Side-chain swaps in a minibinder against a DUF3805 protein

A phenylalanine sits on a strand of the target, a DUF3805 domain-containing protein from Bacillota, at a site that also takes in a helix and a loop rich in aspartate. Here we change a 94-residue minibinder against that site, comparing each variant with the baseline, the best design so far. All structures and outcomes come from computer prediction, and none is measured.

The target sequence: MKTYKLPCDWQISIPDNWQGEYDKDDGQCVFYPDNSDLTIRITPFHAERDGVPAPIEVMENAYIRTIPMSAKLRDAHLLNPDGFTVRMYEGTLLEEGKRVYVIYIGYYSAGELLSINVYGTNKTECEQALNIIKTVKMRCFENEKGDRGETI

The starting binder: EEIEVEAEEEDDDDDDEKGKIKAFVYRDKERNIIRLKIKTPSLTLIFEYPYDPDDIENVLENFAKRFALFFGFLLDDVIRLLFKLAEKLKELLS

Co-folded model of the target and the binder:
């Protein structure tokens, strides 16, 4: 497992044989294994209102706005980051005639939102990727540099 | 060194509920990142990304898409603001 430092003081641990980079065209961190179409895409936000962290409802609504109407809410008990609310939706897309599974995950609190999407054509691999998502946490007082998903 | 650049885009309504949007850019040379702060009447959003002067318009356009998607602003207004910001950045950082 290799730990990546994400923007807005988040971090995630990724298997050593995965690649991590910052996708400038989409404005997000991307992680993927060498031999699968499984992909994890991560977008953090920080928001303030009147100089203090924005109310948690603002961050929740921002996350929910991104969820397709066809996606279904699912139990997120197993994604258990201290100090954050977590929600999870699942759905499918059609890309070039192939069914693609998508898991939409949001971690949020006052002023903080981490939006995570898991994509893949193999549902079992998408489900197993949740074991990687479980490693997500926010760093406090962390000043050490590491991979942020934008390194090759 | 941080370089502060301000750009603003105003809603053309006279309604007080529709305020103007301002953008501020700070360059952190030690970390080689750009921090973009977008101030609206209701929220201030902060986004960090690796500095790349050859890609700054592309990065800002894609941030505009993320901003509009998550927070419900009209994409055209955000894009105009960010292109004004990109022009100012190119003048100050070149």
């Amino acid at each position: 497992m290799k730990t990546y430092k994400l923007p807005c003081d988040w971090q995630i641990s990724i298997p050593d044989n995965w690649q991590g980079e910052y996708d400038k065209d989409d404005g997000q961190c991307v992680f993927y294994p060498d031999n699968s179409d499984l992909t994890i895409r991560i977008t953090p936000f920080h928001a303030e209102r009147d100089g203090v962290p924005a109310p948690i409802e603002v961050m929740e609504n921002a996350y929910i706005r991104t969820i397709p109407m066809s996606a279904k809410l699912r139990d997120a008990h197993l994604l258990n980051p201290d100090g954050f609310t977590v929600r999870m939706y699942e759905g499918t897309l059609l890309e070039e005639g192939k069914r693609v599974y998508v898991i939409y995950i949001g971690y949020y609190s006052a002023g903080e939102l981490l939006s995570i999407n898991v994509y893949g054509t193999n549902k079992t691999e998408c489900e197993q990727a949740l074991n990687i998502i479980k490693t997500v946490k926010m760093r406090c007082f962390e000043n050490e540099k590491g991979d942020r998903g934008e390194t090759i | 060194e941080e370089i502060e650049v301000e750009a603003e885009e105003e809603d053309d309504d006279d309604d007080d509920e529709k305020g103007k949007i301002k953008a501020f850019v700070y360059r952190d040379k030690e970390r080689n990142i750009i921090r973009l702060k977008i101030k609206t009447p209701s929220l201030t959003l902060i986004f960090e990304y690796p500095y790349d002067p050859d890609d700054i318009e592309n990065v800002l356009e894609n941030f505009a898409k993320r901003f509009a998607l998550f927070f419900g602003f009209l994409l055209d207004d955000v894009i105009r603001l960010l292109f004004k910001l990109a022009e100012k950045l190119k003048e100050l950082l070149s």

The first variant puts isoleucine in place of Val59 and alanine in place of Asn62, both on the binder's helix. Val59 touches target Lys24, while Asn62 hydrogen-bonds to the backbone of target Asp25. The model suggests that the pair leaves affinity higher than before, and both swaps are kept. Ile59 reaches target Tyr22 as well as Lys24, and Ala62 rests against target Asp26. The extra nonpolar contact may outweigh the lost hydrogen bond, though neither swap is tested alone.

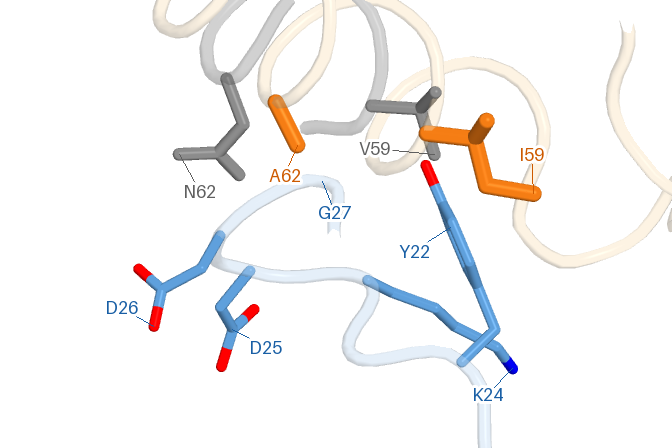
Isoleucine for Val59 and alanine for Asn62 near target Tyr22, Lys24, Asp25 and Asp26, with old side chains gray, new ones orange and target residues blue. In every panel, a dashed line is a polar contact in that particular model; the description keeps to bonds found in a majority of the models.

Next comes glycine in place of Asp11, a loop residue with no lasting target contact, and valine in place of Leu45, a strand residue touching target Ala47. With these swaps, the predicted association seems to improve, and both join the baseline. Val45 now meets target Phe45, and binder Glu48 and Lys65 gain hydrogen bonds to the target's backbone. Valine's preference for strands may help, but Gly11 could contribute even without touching the target.

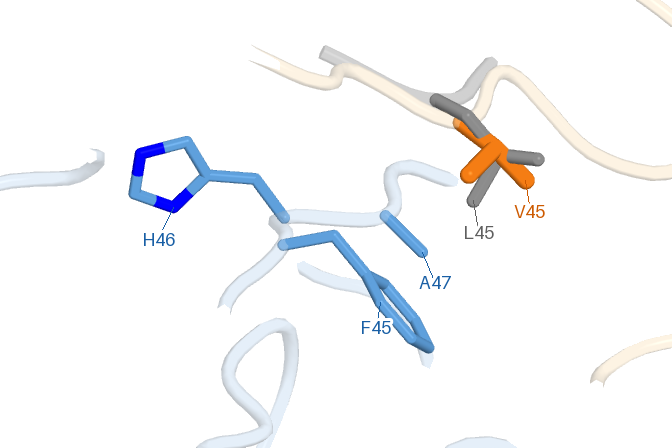
Valine for Leu45 beside target Phe45, His46 and Ala47.

Now take lysine in place of Thr44 and valine in place of Phe71. Thr44 pairs backbone to backbone with target Glu48, and Phe71, on the helix, lies against target Phe45 and Ala62. The computed outcome is a large loss of binding. The binder can no longer be placed reliably, so there are no new contacts to read. A disturbed strand pairing or the missing ring could be responsible.

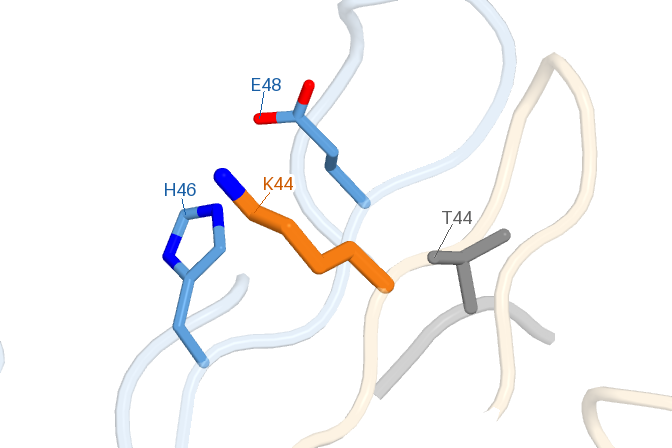
Lysine for Thr44 near target His46 and Glu48.

Another variant has lysine in place of Arg66 and glutamate in place of Phe71. From the same helix as that ring, Arg66 hydrogen-bonds to the backbone of target Asp26 and touches target Gln28 and Thr43. The prediction flags affinity as sharply down. Lys66 keeps the hydrogen bond, whereas Glu71 leaves target Phe45 and Ala62 and only grazes Arg65. Trading a nonpolar ring for a charge is the likelier cost, although the two effects cannot be separated.

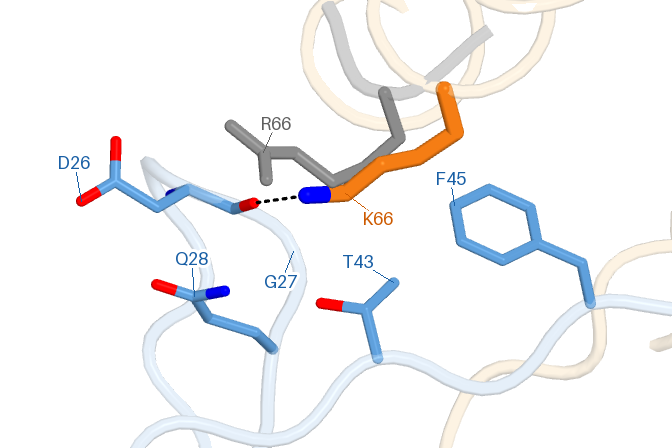
Lysine for Arg66 among target Asp26, Gly27, Gln28, Thr43 and Phe45.

In the binder's loops, consider alanine in place of Asp55, which forms a salt bridge with target Lys24, and proline in place of Gly72, which just brushes target Arg65. Modelled engagement of the target wanes greatly. Ala55 still touches Lys24 but cannot pair with its charge. Pro72 leans on Arg65, while binder Phe70 loses its backbone hydrogen bond to that arginine. Both the missing charge and proline's rigid backbone may contribute.

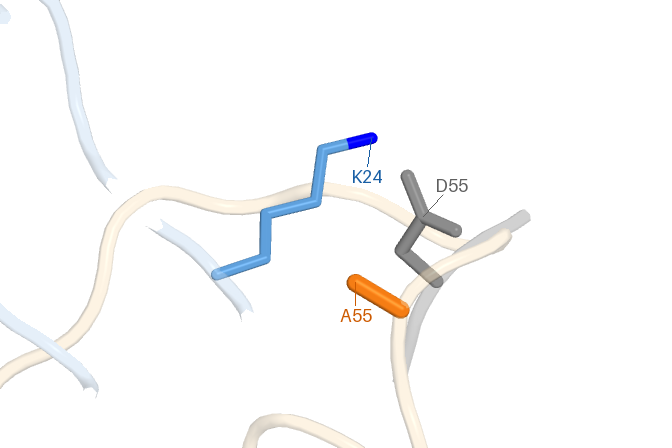
Alanine for Asp55 beside target Lys24.

On the helix, phenylalanine goes in place of Leu69 and tryptophan in place of Phe70. Leu69 touches target Thr66, and Phe70 sits in a pocket formed by target Thr43, Phe45, Ala62, Thr66, Leu113 and Ser115. The model suggests that this leaves affinity lower than before. Phe69 keeps its neighbour, and Trp70 keeps most of the pocket but loses target Ala62. The added bulk finds no new partners and perhaps fits less well.

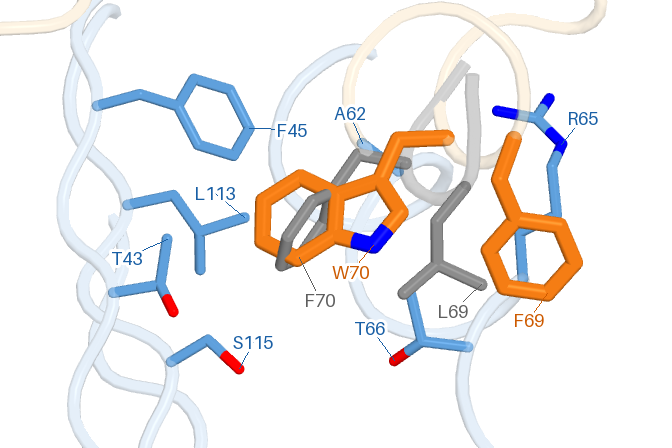
Phenylalanine for Leu69 and tryptophan for Phe70 near target Phe45, Ala62, Thr66 and Leu113.

The next variant puts arginine in place of Phe70 and serine in place of Phe71, whose rings both contact target Phe45 and Ala62. With these swaps, the computed association seems to deteriorate severely. No dependable bound arrangement emerges, plausibly because a charged side chain and a small polar one cannot cover this largely nonpolar surface.

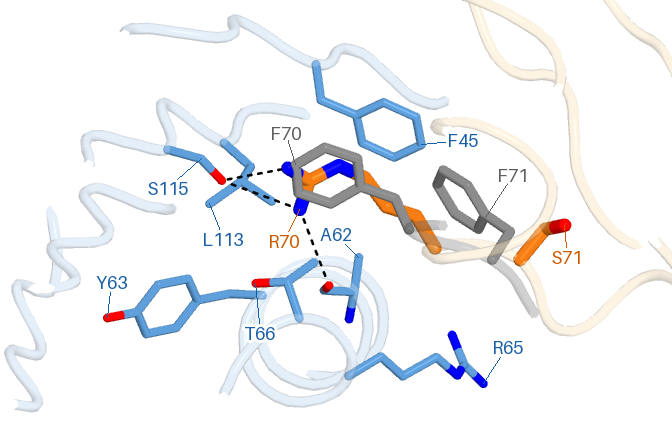
Arginine for Phe70 and serine for Phe71 near target Phe45, Ala62, Arg65 and Thr66.

Now isoleucine stands in place of Val45, which touches target Phe45, and glutamate in place of binder Ala62, which touches target Asp26. The predicted outcome is a large loss of binding. Ile45 retains its contact, but Glu62 lies against target Asp25 and Asp26, with its charge close to the latter. Repulsion from the acidic loop is a likely reason, though the larger strand residue may share the blame.

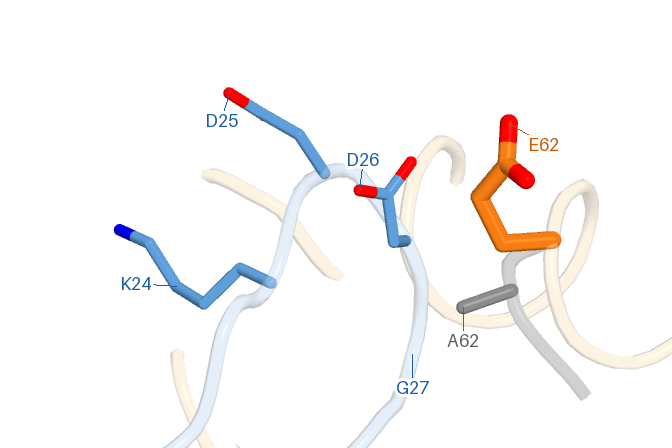
Glutamate for binder Ala62 beside target Lys24, Asp25, Asp26 and Gly27.

A single swap puts histidine in place of Phe63, a helix residue that makes no consistent contact with the target. Predicted affinity registers as up, and this variant becomes the baseline. His63 hydrogen-bonds to target Tyr22 and nestles against it and Gly27, while binder Asn58 gains hydrogen bonds to target Lys24 and Asp25. Histidine keeps a flat ring but adds nitrogens, which probably suit this polar part of the site.

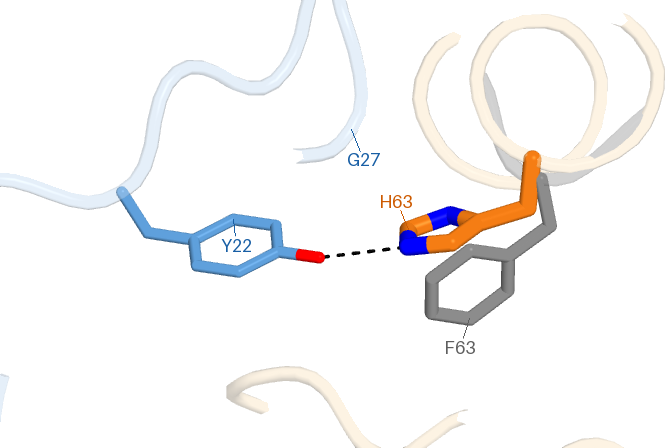
Histidine for Phe63 beside target Tyr22 and Gly27.

Next is glutamate in place of Gly72, the loop residue that skims target Arg65. Engagement of the target is expected to wane. Glu72 does form a salt bridge with Arg65, but contacts slip elsewhere, including that of His63 with target Gly27. Together with the proline variant, this suggests that the loop benefits from glycine's backbone freedom.

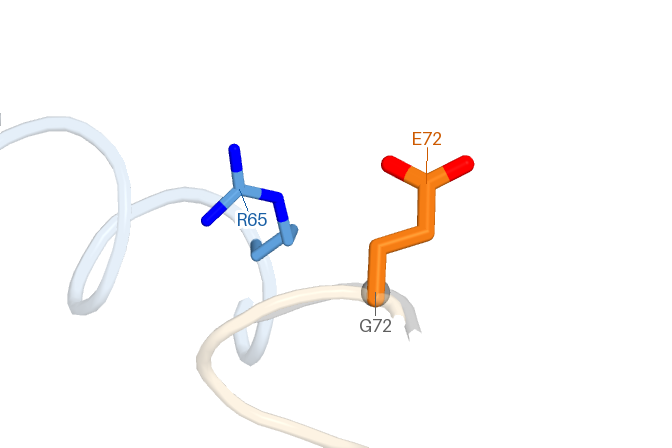
Glutamate for Gly72 beside target Arg65.

Take valine in place of Tyr49, a strand residue lying on target Tyr22, with aspartate in place of Phe70 in the pocket. The model suggests that affinity ends up far lower than before. Val49 scarcely reaches Tyr22, and Asp70 keeps target Phe45 and Thr66 but loses the rest of the pocket. Reduced packing at both positions, and a charge in nonpolar surroundings, could each matter.

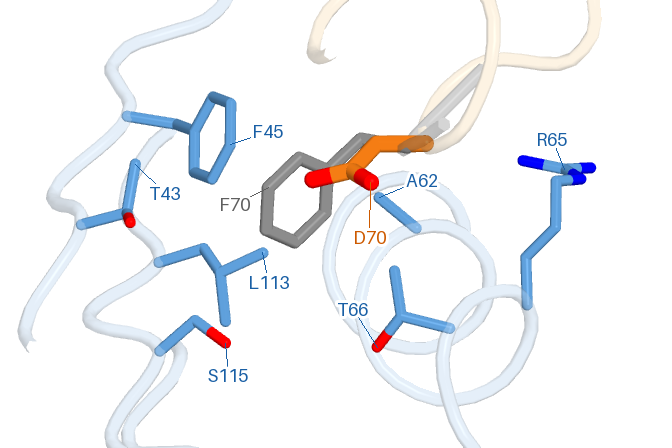
Aspartate for Phe70 among target Thr43, Phe45, Ala62, Thr66 and Leu113.

The following variant has threonine in place of Ile46 and arginine in place of Asn58. Ile46 pairs with the backbone of target His46 and touches target Glu48, while Asn58, on the helix, hydrogen-bonds to target Lys24 and Asp25. With both swaps, the modelled association seems to hold, and the baseline stays. Thr46 preserves the backbone pairing, which needs no particular side chain. Arg58 forms a salt bridge with Asp25 but nears the positive Lys24, so attraction and repulsion may cancel.

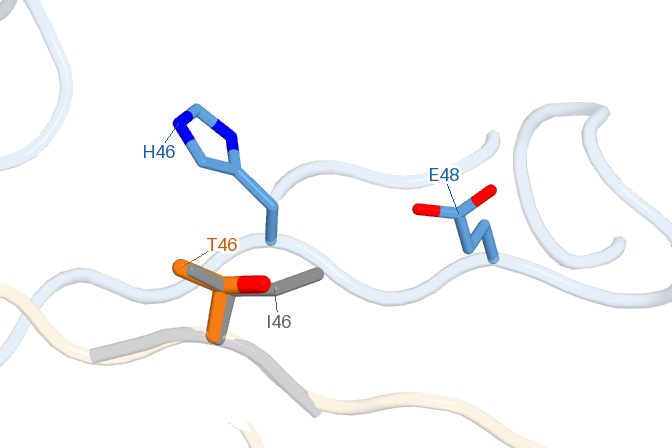
Threonine for Ile46 beside target His46 and Glu48.

On the strand, phenylalanine goes in place of Leu43, which contacts target Arg49 and Val58. The computed outcome is no real change in binding, and the swap is not kept. Phe43 touches Val58 but not Arg49, suggesting that either nonpolar side chain serves here.

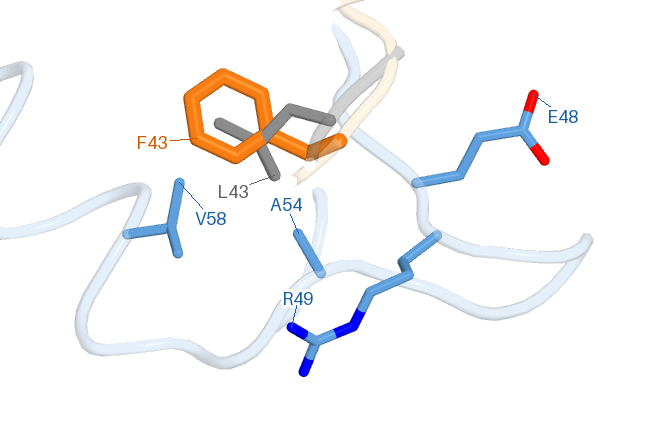
Phenylalanine for Leu43 near target Glu48, Arg49, Ala54 and Val58.

Now consider phenylalanine in place of Tyr49, next to target Tyr22, and serine in place of the pocket-filling Phe70. Predicted affinity reads as about level, so the baseline stands. Phe49 still lies on Tyr22. Ser70 keeps only target Ala62 and the backbone hydrogen bond to target Arg65, while binder Arg66 gains a hydrogen bond to target Thr43. That bond or Phe49 may compensate, but the contacts do not fully explain why so much lost packing is tolerated.

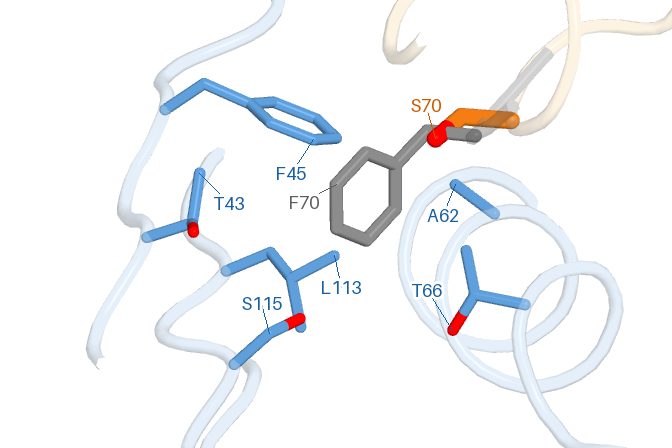
Serine for Phe70 among target Thr43, Phe45, Ala62 and Thr66.

Arginine in place of Asn58 then appears alone, replacing the residue that hydrogen-bonds to target Lys24 and Asp25. Modelled engagement persists essentially unchanged, and Asn58 stays. Arg58 again pairs with Asp25 while sitting near the like charge of Lys24, consistent with an even trade.

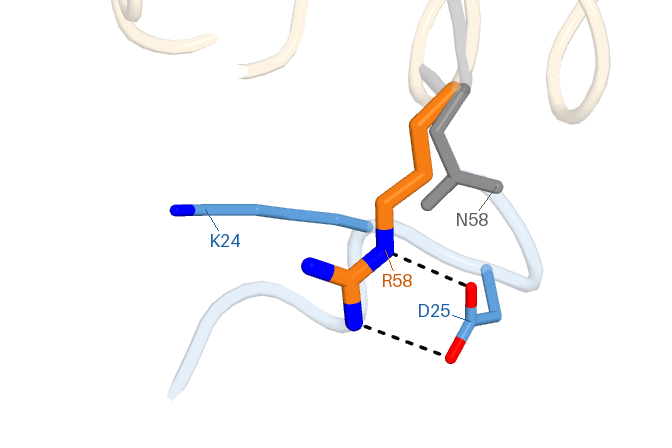
Arginine for Asn58 beside target Lys24 and Asp25.

Two strand swaps follow: tyrosine in place of Phe47, which touches target Phe45, and glutamine in place of Tyr49, which touches target Tyr22. The model suggests that they leave affinity much lower than before. Both contacts survive, and Tyr47 even adds a hydrogen bond to the backbone of target Gly27, but binder Leu43, Ile46 and Ile59 each lose some packing. Accommodating the hydroxyl or losing the ring at position 49 may shift the interface.

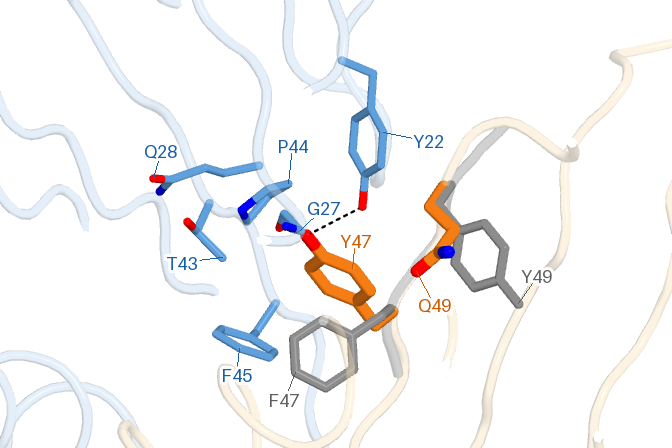
Tyrosine for Phe47 and glutamine for Tyr49 near target Tyr22, Gly27, Pro44 and Phe45.

On the same strand, isoleucine goes in place of binder Glu48, which hydrogen-bonds to the backbone of target Cys8, and glutamate in place of Pro50, which rests on target Tyr22. With this pair, the predicted association seems to deteriorate greatly. Ile48 makes only glancing contact with target Pro7 and Cys8, Glu50 meets target Thr151 instead of Tyr22, and binder Asp52 loses its salt bridge to target Lys24. Either swap may loosen this end of the strand.

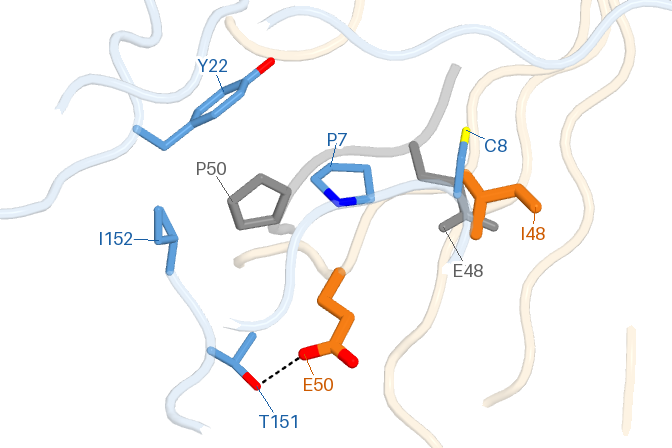
Isoleucine for binder Glu48 and glutamate for Pro50 near target Pro7, Cys8, Tyr22 and Thr151.

Serine in place of Phe70 also comes on its own, at the pocket around target Phe45 and Leu113. The expected outcome is a loss of binding. Ser70 touches target Phe45 and Ala62 but gives up Thr43, Thr66, Leu113 and Ser115. The ring's packing therefore appears useful, and Phe49 may have offset its absence in the earlier pair.

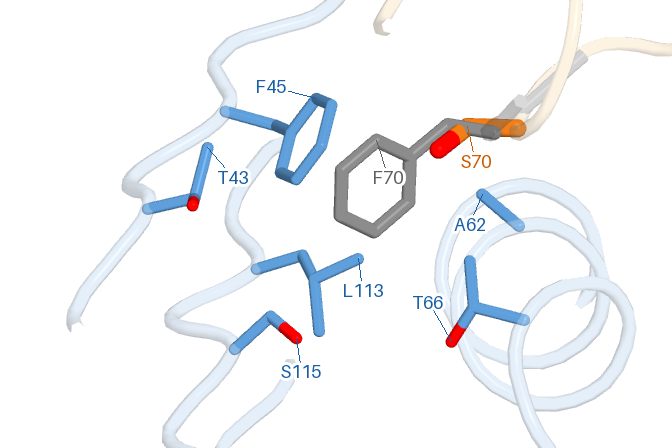
Serine for Phe70 among target Phe45, Ala62, Thr66, Leu113 and Ser115.

The best design overall is the baseline carrying Gly11, Val45, Ile59, Ala62 and His63. It is predicted to bind far better than the starting design, with a confidently modelled interface.

Its sequence: EEIEVEAEEEGDDDDDEKGKIKAFVYRDKERNIIRLKIKTPSLTVIFEYPYDPDDIENILEAHAKRFALFFGFLLDDVIRLLFKLAEKLKELLS

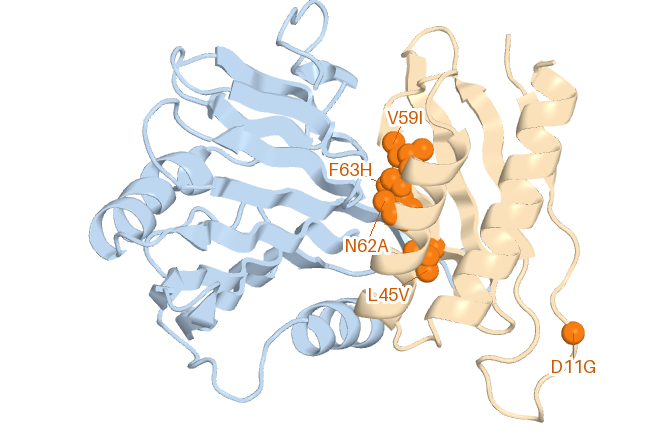
The whole final complex, with the target pale blue, the binder pale orange and side chains that differ from the start as orange spheres.

For this target, the predictions favor a binder strand whose positions 44 and 46 pair with the backbone of target Glu48 and His46, and nonpolar side chains gathered around target Phe45: valine at binder position 45 and phenylalanine at 47, 70 and 71. Around target Tyr22, they favor a ring at binder position 49, proline at 50, isoleucine at 59 and histidine at 63, the only gain traced to a single swap. Facing the target's charged loop, they favor aspartates at binder positions 52 and 55 near Lys24, a small neutral residue at 62 and arginine at 66. Binder positions 43, 46 and 58 tolerate the alternatives tried.

The predictions argue against replacing binder Gly72, even for a salt bridge. On the less certain evidence of paired swaps, they also argue against charges at binder positions 70 and 71, extra bulk at 69 and 70, an acid at 62, and giving up the hydrogen bond from binder Glu48 to target Cys8.